# Fitting a minibinder to a charged, aromatic site

How can a small protein cover exposed aromatic rings while also satisfying the positive charges around them? Covering the rings calls for hydrophobic side chains, whereas nearby arginine and lysine need polar partners at the right distance. The target posing this problem is an RNA polymerase sigma factor 70 region 4 type 2 domain-containing protein from Candidatus Woesearchaeota, and the binder has 67 residues. Every structure and binding outcome here is computed, not measured.

Target sequence, possibly one domain of the protein: MPARPRKEKALDLLRQLREAGVSKEELLRAIQDLDAEPQHLIPKDIFPSDLGVIEAVVKFLHEQRGMRFADIARLTKRSAKSVWLSYRNAKSKHEGPITSRESPCIPLAIFSDDRGALEALAIHLHDTGLRYADIARILGRDARVIWSSVQRGRRK

Starting binder: SEFERRARRFLRRLRPYGFEEDDAEDLFFEFVEESGLADDPGFVNNDDLFDRGKAEFFRLFREIFFQ

In silico complex, binder last:
């Protein structure tokens, strides 16, 4: 069936956005959002130290991205009830929105396996080349905890 | 039942806004919050009761929004 009308409309929209002064980076993000159903990415700067990793993810996605609890649950292989309870806990612990100044880079899929959420996140960040001290600073946690989380998660 | 009466009242209030089937679970969570059941450990921590409440809520949602 013709994908041509979607491509033509997307190209026309990109032209309009470029003429309005939207940066290349913003345009590329907009294209990804229009075409991609799939690879939900989150920034690495959404993890305040007063929240658990899943709590931060759920609060960010629900409040800033408008995602339904059922959709977050499907993408992280958790129950919708667990996601909803994480959101309740996040709201009680952290006032105000979680904001980000960075481009999304972390696939939600890393939270879908049997690893704890901190283990999955720390492994992912370390695999992207960050040192344990850098990860500790980003997540507001002790570097020895980050190191042990990575070691434990990789043995699974 | 009291659960059913409150759920029907909640759902009928929301009918004009045209929610879809995919909204049902989020609406259930909103109902649980508004009704005070979210703060009742006897409901929240009892998986059987919670799941039965959700199933009943979904039945009422389909009845009110799609009949």

The target's site comprises the loop residue R68 and the helical residues H62, F69, A70, A80, K81, W84, L85 and R88. All other numbered residues belong to the binder, whose second helix supplies much of the starting interface. Each candidate is built from the best design so far and compared with it.

## The charged rim

Is D22G+E30Q+D47Q bad news for predicted binding? No, it is good news, and this becomes the best design so far. In helix 4, Q47 replaces a salt bridge to the target's K81 with a hydrogen bond. Position 22 gives up its backbone hydrogen bond to R68, but the binder's loop residue E20 gains a salt bridge there. Position 30 has no lasting target contact in either form. Removing three acids may ease repulsion within an acidic binder, though no single substitution can take the credit.

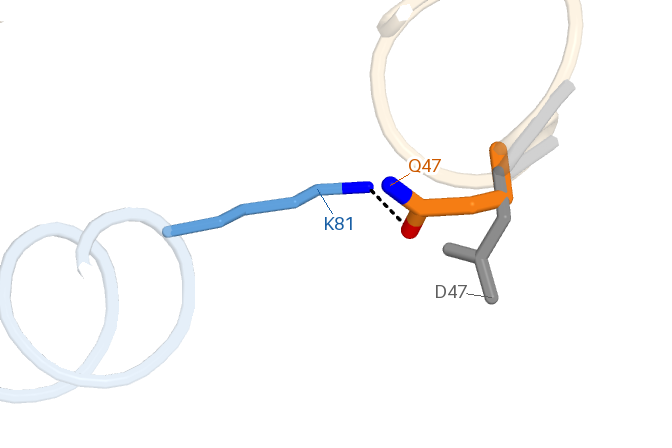
D47Q beside K81, with the old side chain gray, the new one orange and the target blue, as in all close-ups. The close-ups each come from a single predicted structure, whose polar contacts are dashed; some don't hold up in repeat predictions, and the text doesn't count them.

Does E33D+V44I+Q47D+L49I make a weaker binder in the prediction? Yes, weaker. In helix 2, D33 keeps the salt bridge to R88 but loses the hydrogen bond to W84, plausibly because aspartate is one carbon shorter. I44 retains a backbone bond to K81 and adds contact with W84, D47 restores the K81 salt bridge, and position 49 stays off the interface. These gains apparently do not make up for the losses.

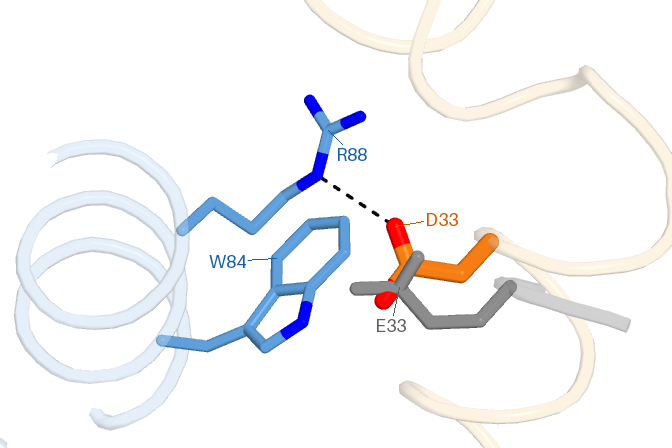
E33D with the target's W84 and R88.

Is predicted binding enhanced by D23H+E25D+D26E+A38V? No, it is diminished. H23 trades a salt bridge to R68 for a hydrogen bond and packing, position 25 moves from A80 to A70, and E26 keeps the contacts of D26. In the loop, V38 touches W84 and R88 but loses the backbone bond to R88. The E20–R68 and D39–R88 salt bridges also vanish, so poorer pairing with both arginines is a likely cost.

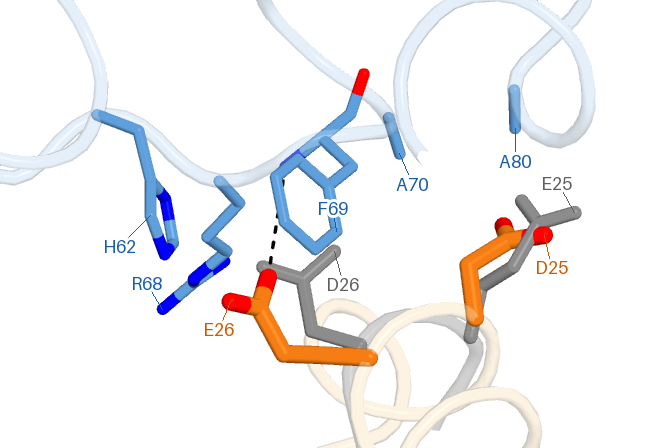
D26E and E25D near the target's H62, R68, F69, A70 and A80.

## Helix 2 and the surface around W84

Does E33T sacrifice predicted binding strength? Yes, a great deal. E33 lies against both W84 and R88, hydrogen-bonding to the first and forming a salt bridge with the second. T33 only grazes W84. This lone substitution suggests that the position needs glutamate's reach and charge, both of which threonine lacks.

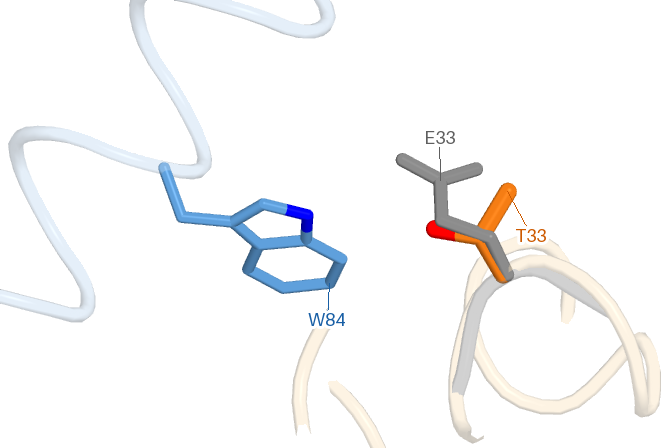
E33T beside the target's W84, with the old binder overlaid on the new pose.

Does E25Q+D26M+V32E help or harm modelled binding? It harms it severely, and the binder can no longer be placed with confidence. Previously, E25 touched A80, V32 rested on W84, and D26 lay against R68 and F69 while accepting a hydrogen bond from the F69 backbone. Methionine is a poor substitute for that acceptor, and E32 would bring charge to a hydrophobic contact. Either could contribute.

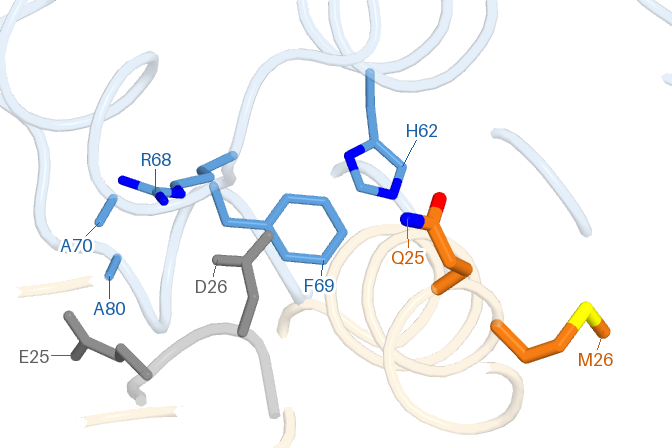
D26M and E25Q near the target's H62, R68, F69, A70 and A80, overlaid on the earlier pose.

Is F29Y+A38V+Q47A+F50G bad news for computed binding? Yes, very bad, with no reliable binding arrangement. F29 normally nestles among F69, A80, K81 and W84, where an added hydroxyl may be hard to accommodate. G50 removes a ring that covered K81 and W84, A47 cannot make a side-chain hydrogen bond to K81, and V38 enlarges a loop residue beside W84. Their separate costs are unknown.

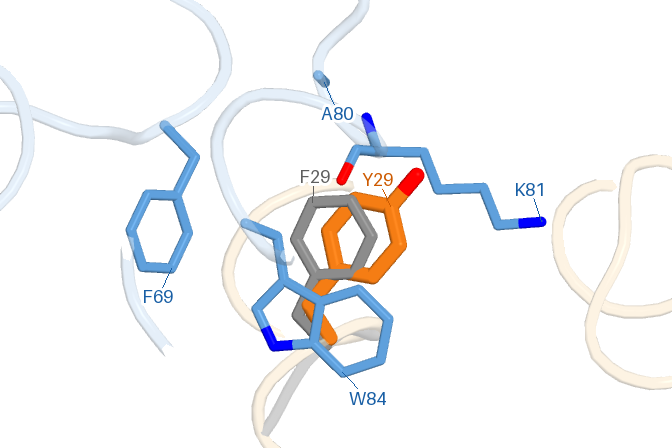
F29Y among the target's F69, A80, K81 and W84, overlaid on the earlier pose.

Is the binder expected to be weaker with E33P? Yes, far weaker, and its position becomes uncertain. Proline offers neither the hydrogen bond to W84 nor the charge for R88. Lacking a backbone NH, it may also distort helix 2.

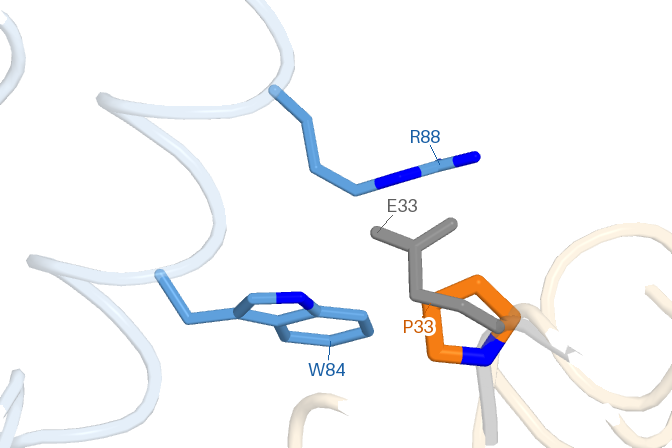
E33P by the target's W84 and R88, overlaid on the earlier pose.

Does E20D+F29P+E33L+A38I enhance modelled binding? No, binding is greatly diminished and no dependable complex emerges. P29 removes the central ring and puts proline in a helix, while L33 cannot reproduce glutamate's polar bonds. D20 shortens an acid that reached R68, and I38 adds bulk near W84. The changes at 29 and 33 are plausible causes, but neither is isolated.

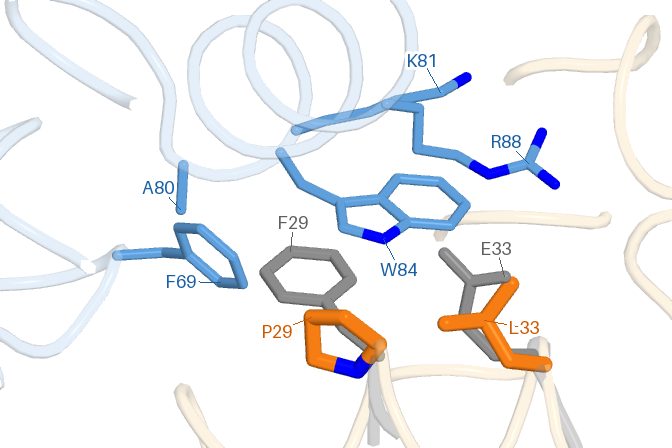
F29P and E33L with the target's F69, A80, K81, W84 and R88, overlaid on the earlier pose.

Does D26P+F29L+E33Y give up predicted strength? Yes, heavily, leaving the binder's placement unresolved. P26 removes the acceptor for the F69 backbone, L29 offers less surface than phenylalanine, and Y33 has no negative charge for R88. Three contact points along one helix change together, so the blame cannot be divided.

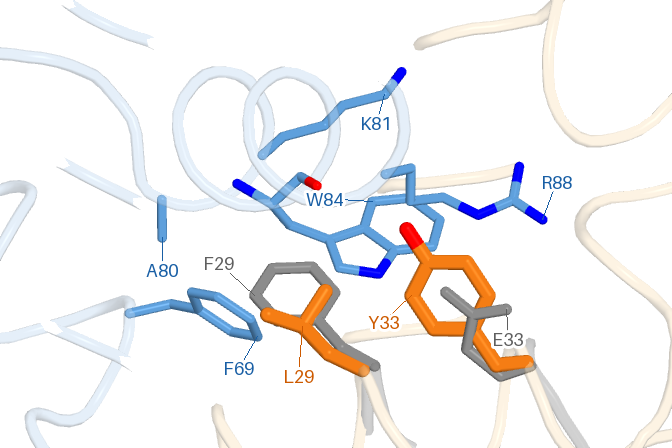
E33Y and F29L with the target's F69, A80, K81, W84 and R88, overlaid on the earlier pose.

Is G22Q+E25D+V44G+F50M a help or a harm in the prediction? A large harm, with no trustworthy pose. V44 bonded to K81 through its backbone, which glycine could still do, but glycine may loosen helix 3. M50 replaces a flat ring against K81 and W84 with a flexible chain. Both could matter, as could the changes near R68 and A80 at positions 22 and 25.

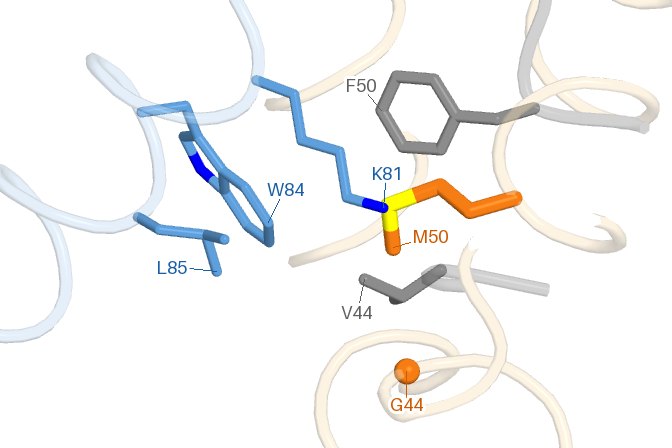
F50M and V44G near the target's K81, W84 and L85.

Does E20G+E33I+Q47M spell bad news for expected binding? Yes, very bad, and how the binder sits is unclear. The old side chains paired with R68, R88 and K81 respectively, and E33 also bonded to W84. None of the replacements is charged or a good hydrogen-bonding partner, which probably leaves the target's rim poorly satisfied.

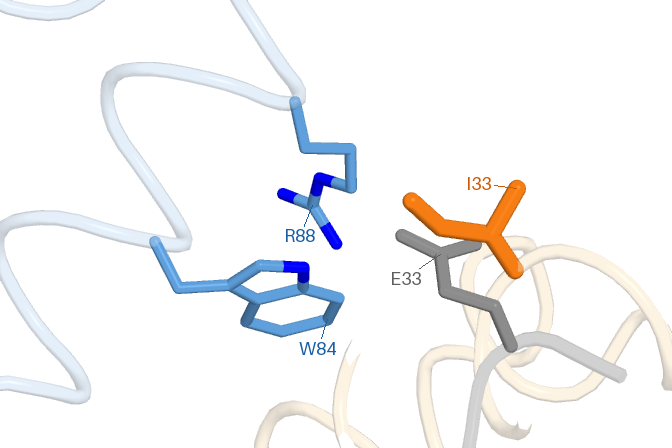
E33I with the target's W84 and R88.

## Binder position 26, facing R68 and F69

Does D26E weaken the binder in the model? Yes, greatly. E26 still touches R68 and F69 and bonds to the F69 backbone, but the pose shifts. G22 gains a backbone bond to R68 while E20 loses its salt bridge, as it did in the earlier candidate containing D26E. The extra carbon may push the binder out of register. The contacts do not explain why the penalty was milder in that earlier combination.

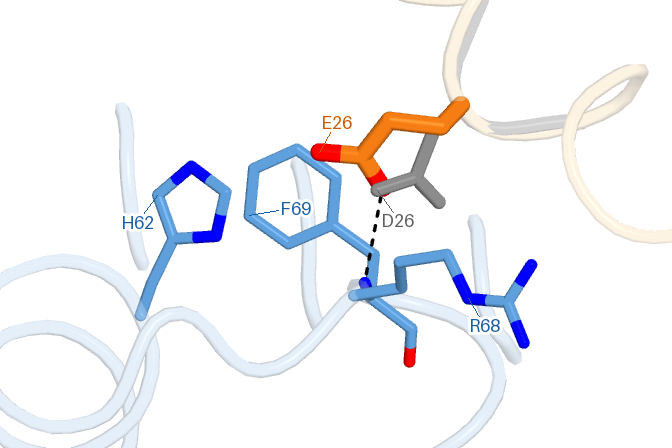
D26E near the target's H62, R68 and F69, with the old binder overlaid on the new pose.

Is computed binding enhanced by D26V? No, it drops sharply and no convincing pose remains. Valine is close to aspartate in size, but its side chain cannot accept the F69 backbone hydrogen bond or complement R68. Together with D26E, this suggests that both short length and a polar, acidic tip matter.

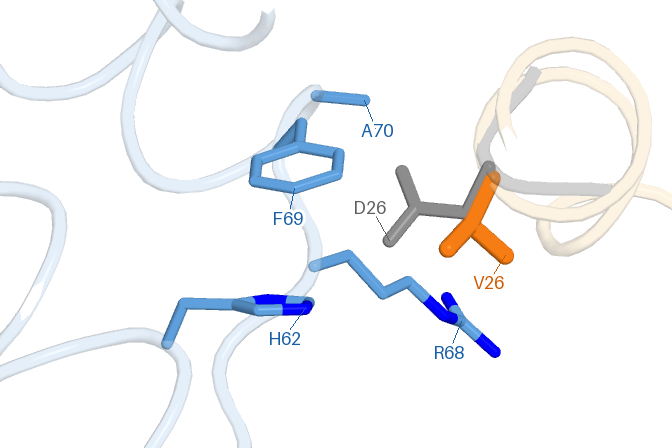
D26V near the target's H62, R68, F69 and A70, overlaid on the earlier pose.

Does G22P+E25Q+D26L+F50R cost predicted strength? Yes, a great deal, and the complex is poorly defined. L26 removes the same acceptor that valine did. R50 swaps a ring for a positive charge beside K81, inviting repulsion. P22 also restricts the backbone near R68 and Q25 neutralizes the residue by A80, with unknown individual effects.

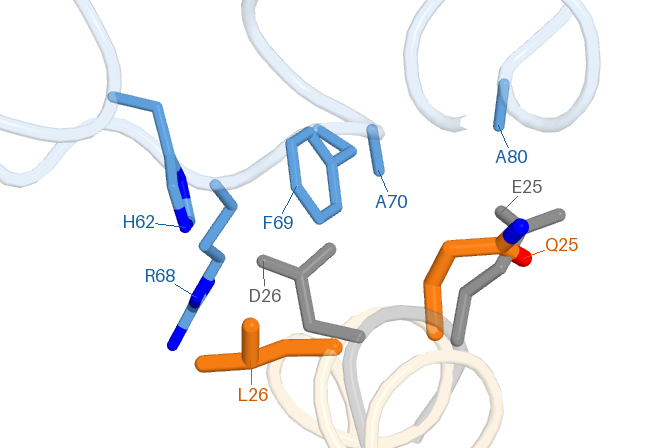
D26L and E25Q near the target's H62, R68, F69, A70 and A80, overlaid on the earlier pose.

## Along the site from A80 to R88

Does V32L help or harm predicted binding? It helps, and this becomes the best design so far. Like valine, leucine rests on W84. The neighboring E33 stops packing against that ring but keeps its hydrogen bond and its R88 salt bridge. Leucine may cover the tryptophan better with its longer reach, and it generally suits a helix better than valine.

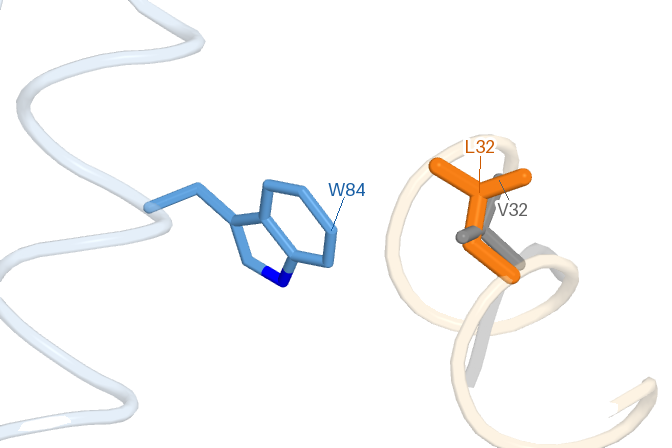
V32L against the target's W84.

Is E25K+F29Y+L32A+D39E bad news for modelled binding? Yes, very bad, with no secure placement. A32 withdraws most of the side chain covering W84, and Y29 again adds a hydroxyl at the center. K25 brings positive charge toward a basic site, while E39 lengthens the loop acid that paired with R88. Any of these could contribute.

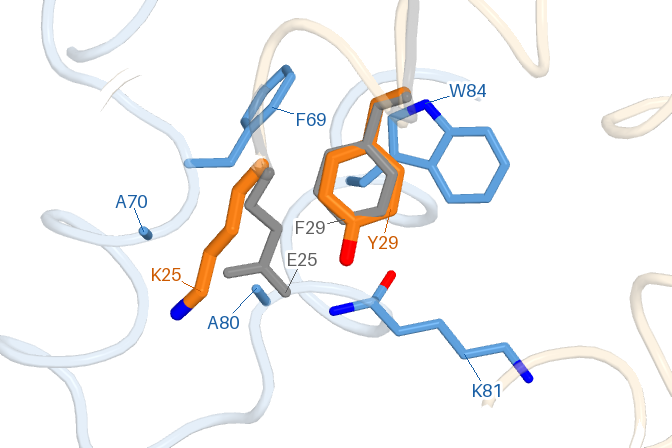
F29Y and E25K with the target's F69, A70, A80, K81 and W84, overlaid on the earlier pose.

Does D23P+E33I+D39T make for a weaker predicted binder? Yes, far weaker, and its orientation is in doubt. D23 formed a salt bridge with R68, while E33 and D39 both paired with R88. All three charges disappear, along with the hydrogen bond to W84. R88 would have neither of its acidic partners, which probably accounts for part of the loss.

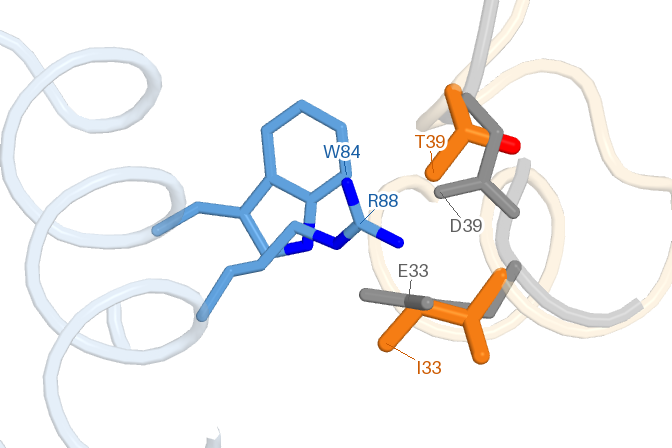
E33I and D39T by the target's W84 and R88, overlaid on the earlier pose.

Is expected binding enhanced by R6Q+L14A+E25S+F58L? Yes, enhanced, giving a new best design so far. Positions 6 and 14 in helix 1 and 58 in helix 4 make no persistent target contact before or after. S25 only brushes A70 and A80, whereas E25 rested against A80. These contacts do not explain the gain, which might come from less crowding at 25 or from changes within the binder's fold.

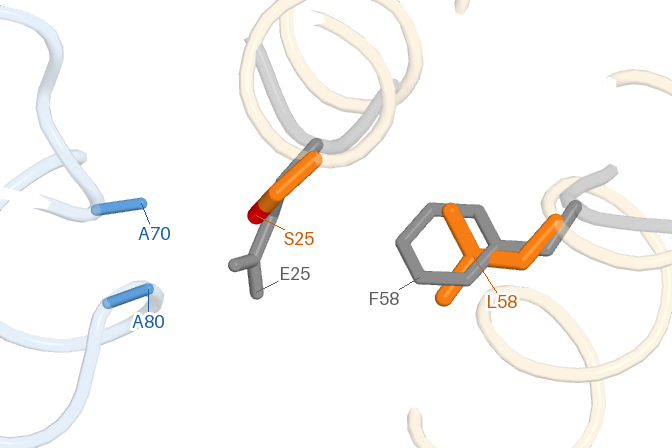
E25S and F58L, shown with the target's A70 and A80.

Does G22A+S25E+E33T+Q47D sacrifice computed strength? Yes, greatly. T33 again loses the W84 hydrogen bond and R88 salt bridge, a likely cause given its effect alone. A22 keeps the backbone bond to R68 that G22 now makes and adds packing, E25 only skims A70 and A80, and D47 forms a salt bridge with K81. Meanwhile, the E20–R68 salt bridge, a bond from D26 to the A70 backbone and a V44–L85 contact all disappear.

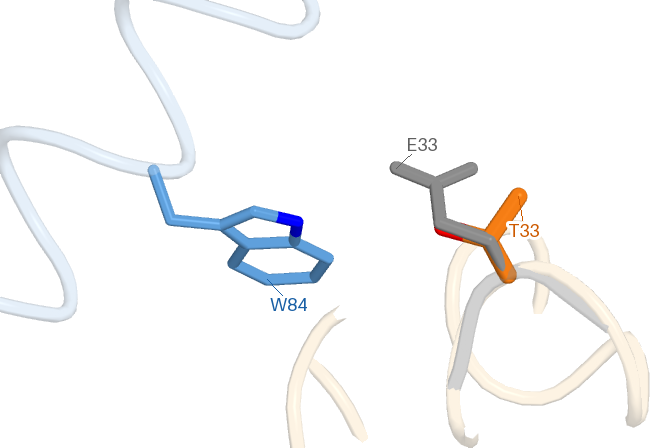
E33T beside the target's W84, with the old binder overlaid on the new pose.

## The whole interface

The best design overall carries R6Q+L14A+D22G+E25S+E30Q+V32L+D47Q+F58L. It is predicted to bind far better than the starting design, with a confidently modelled interface.

Final binder: SEFERQARRFLRRARPYGFEEGDASDLFFQFLEESGLADDPGFVNNQDLFDRGKAEFLRLFREIFFQ

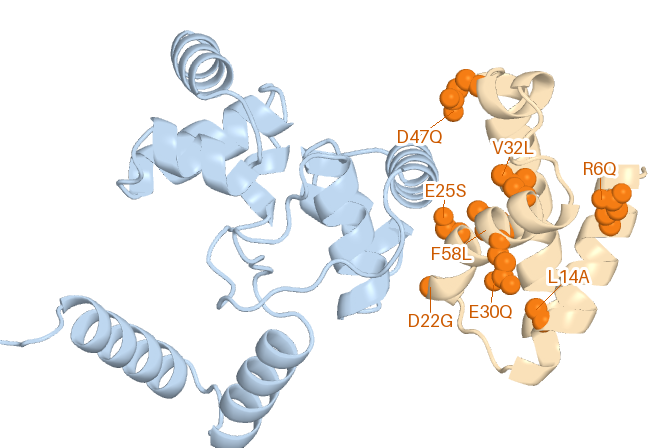
The final complex, with the target pale blue, the binder pale orange and side chains that differ from the start as orange spheres.

The predictions favor a hydrophobic center ringed by precisely placed acids. In the binder, F29 sits among the target's F69, A80, K81 and W84, while L32 and F50 add cover for W84. Leucine is favored over valine at 32. The case for phenylalanine at 29 and 50 is less direct, since they change only alongside other positions.

The clearest preferences are for a short aspartate at 26, bonding to the target's backbone at F69 and A70, and a longer glutamate at 33, reaching both W84 and R88. Around them, E20, D23 and the G22 backbone engage R68, while D39 and the A38 backbone engage R88. For K81, neutral Q47 and the V44 backbone appear sufficient, and a small serine is acceptable at 25.

The predictions argue against exchanging aspartate and glutamate casually, replacing the key acids with hydrophobic residues, putting proline into helix 2, or stripping side chains away from W84.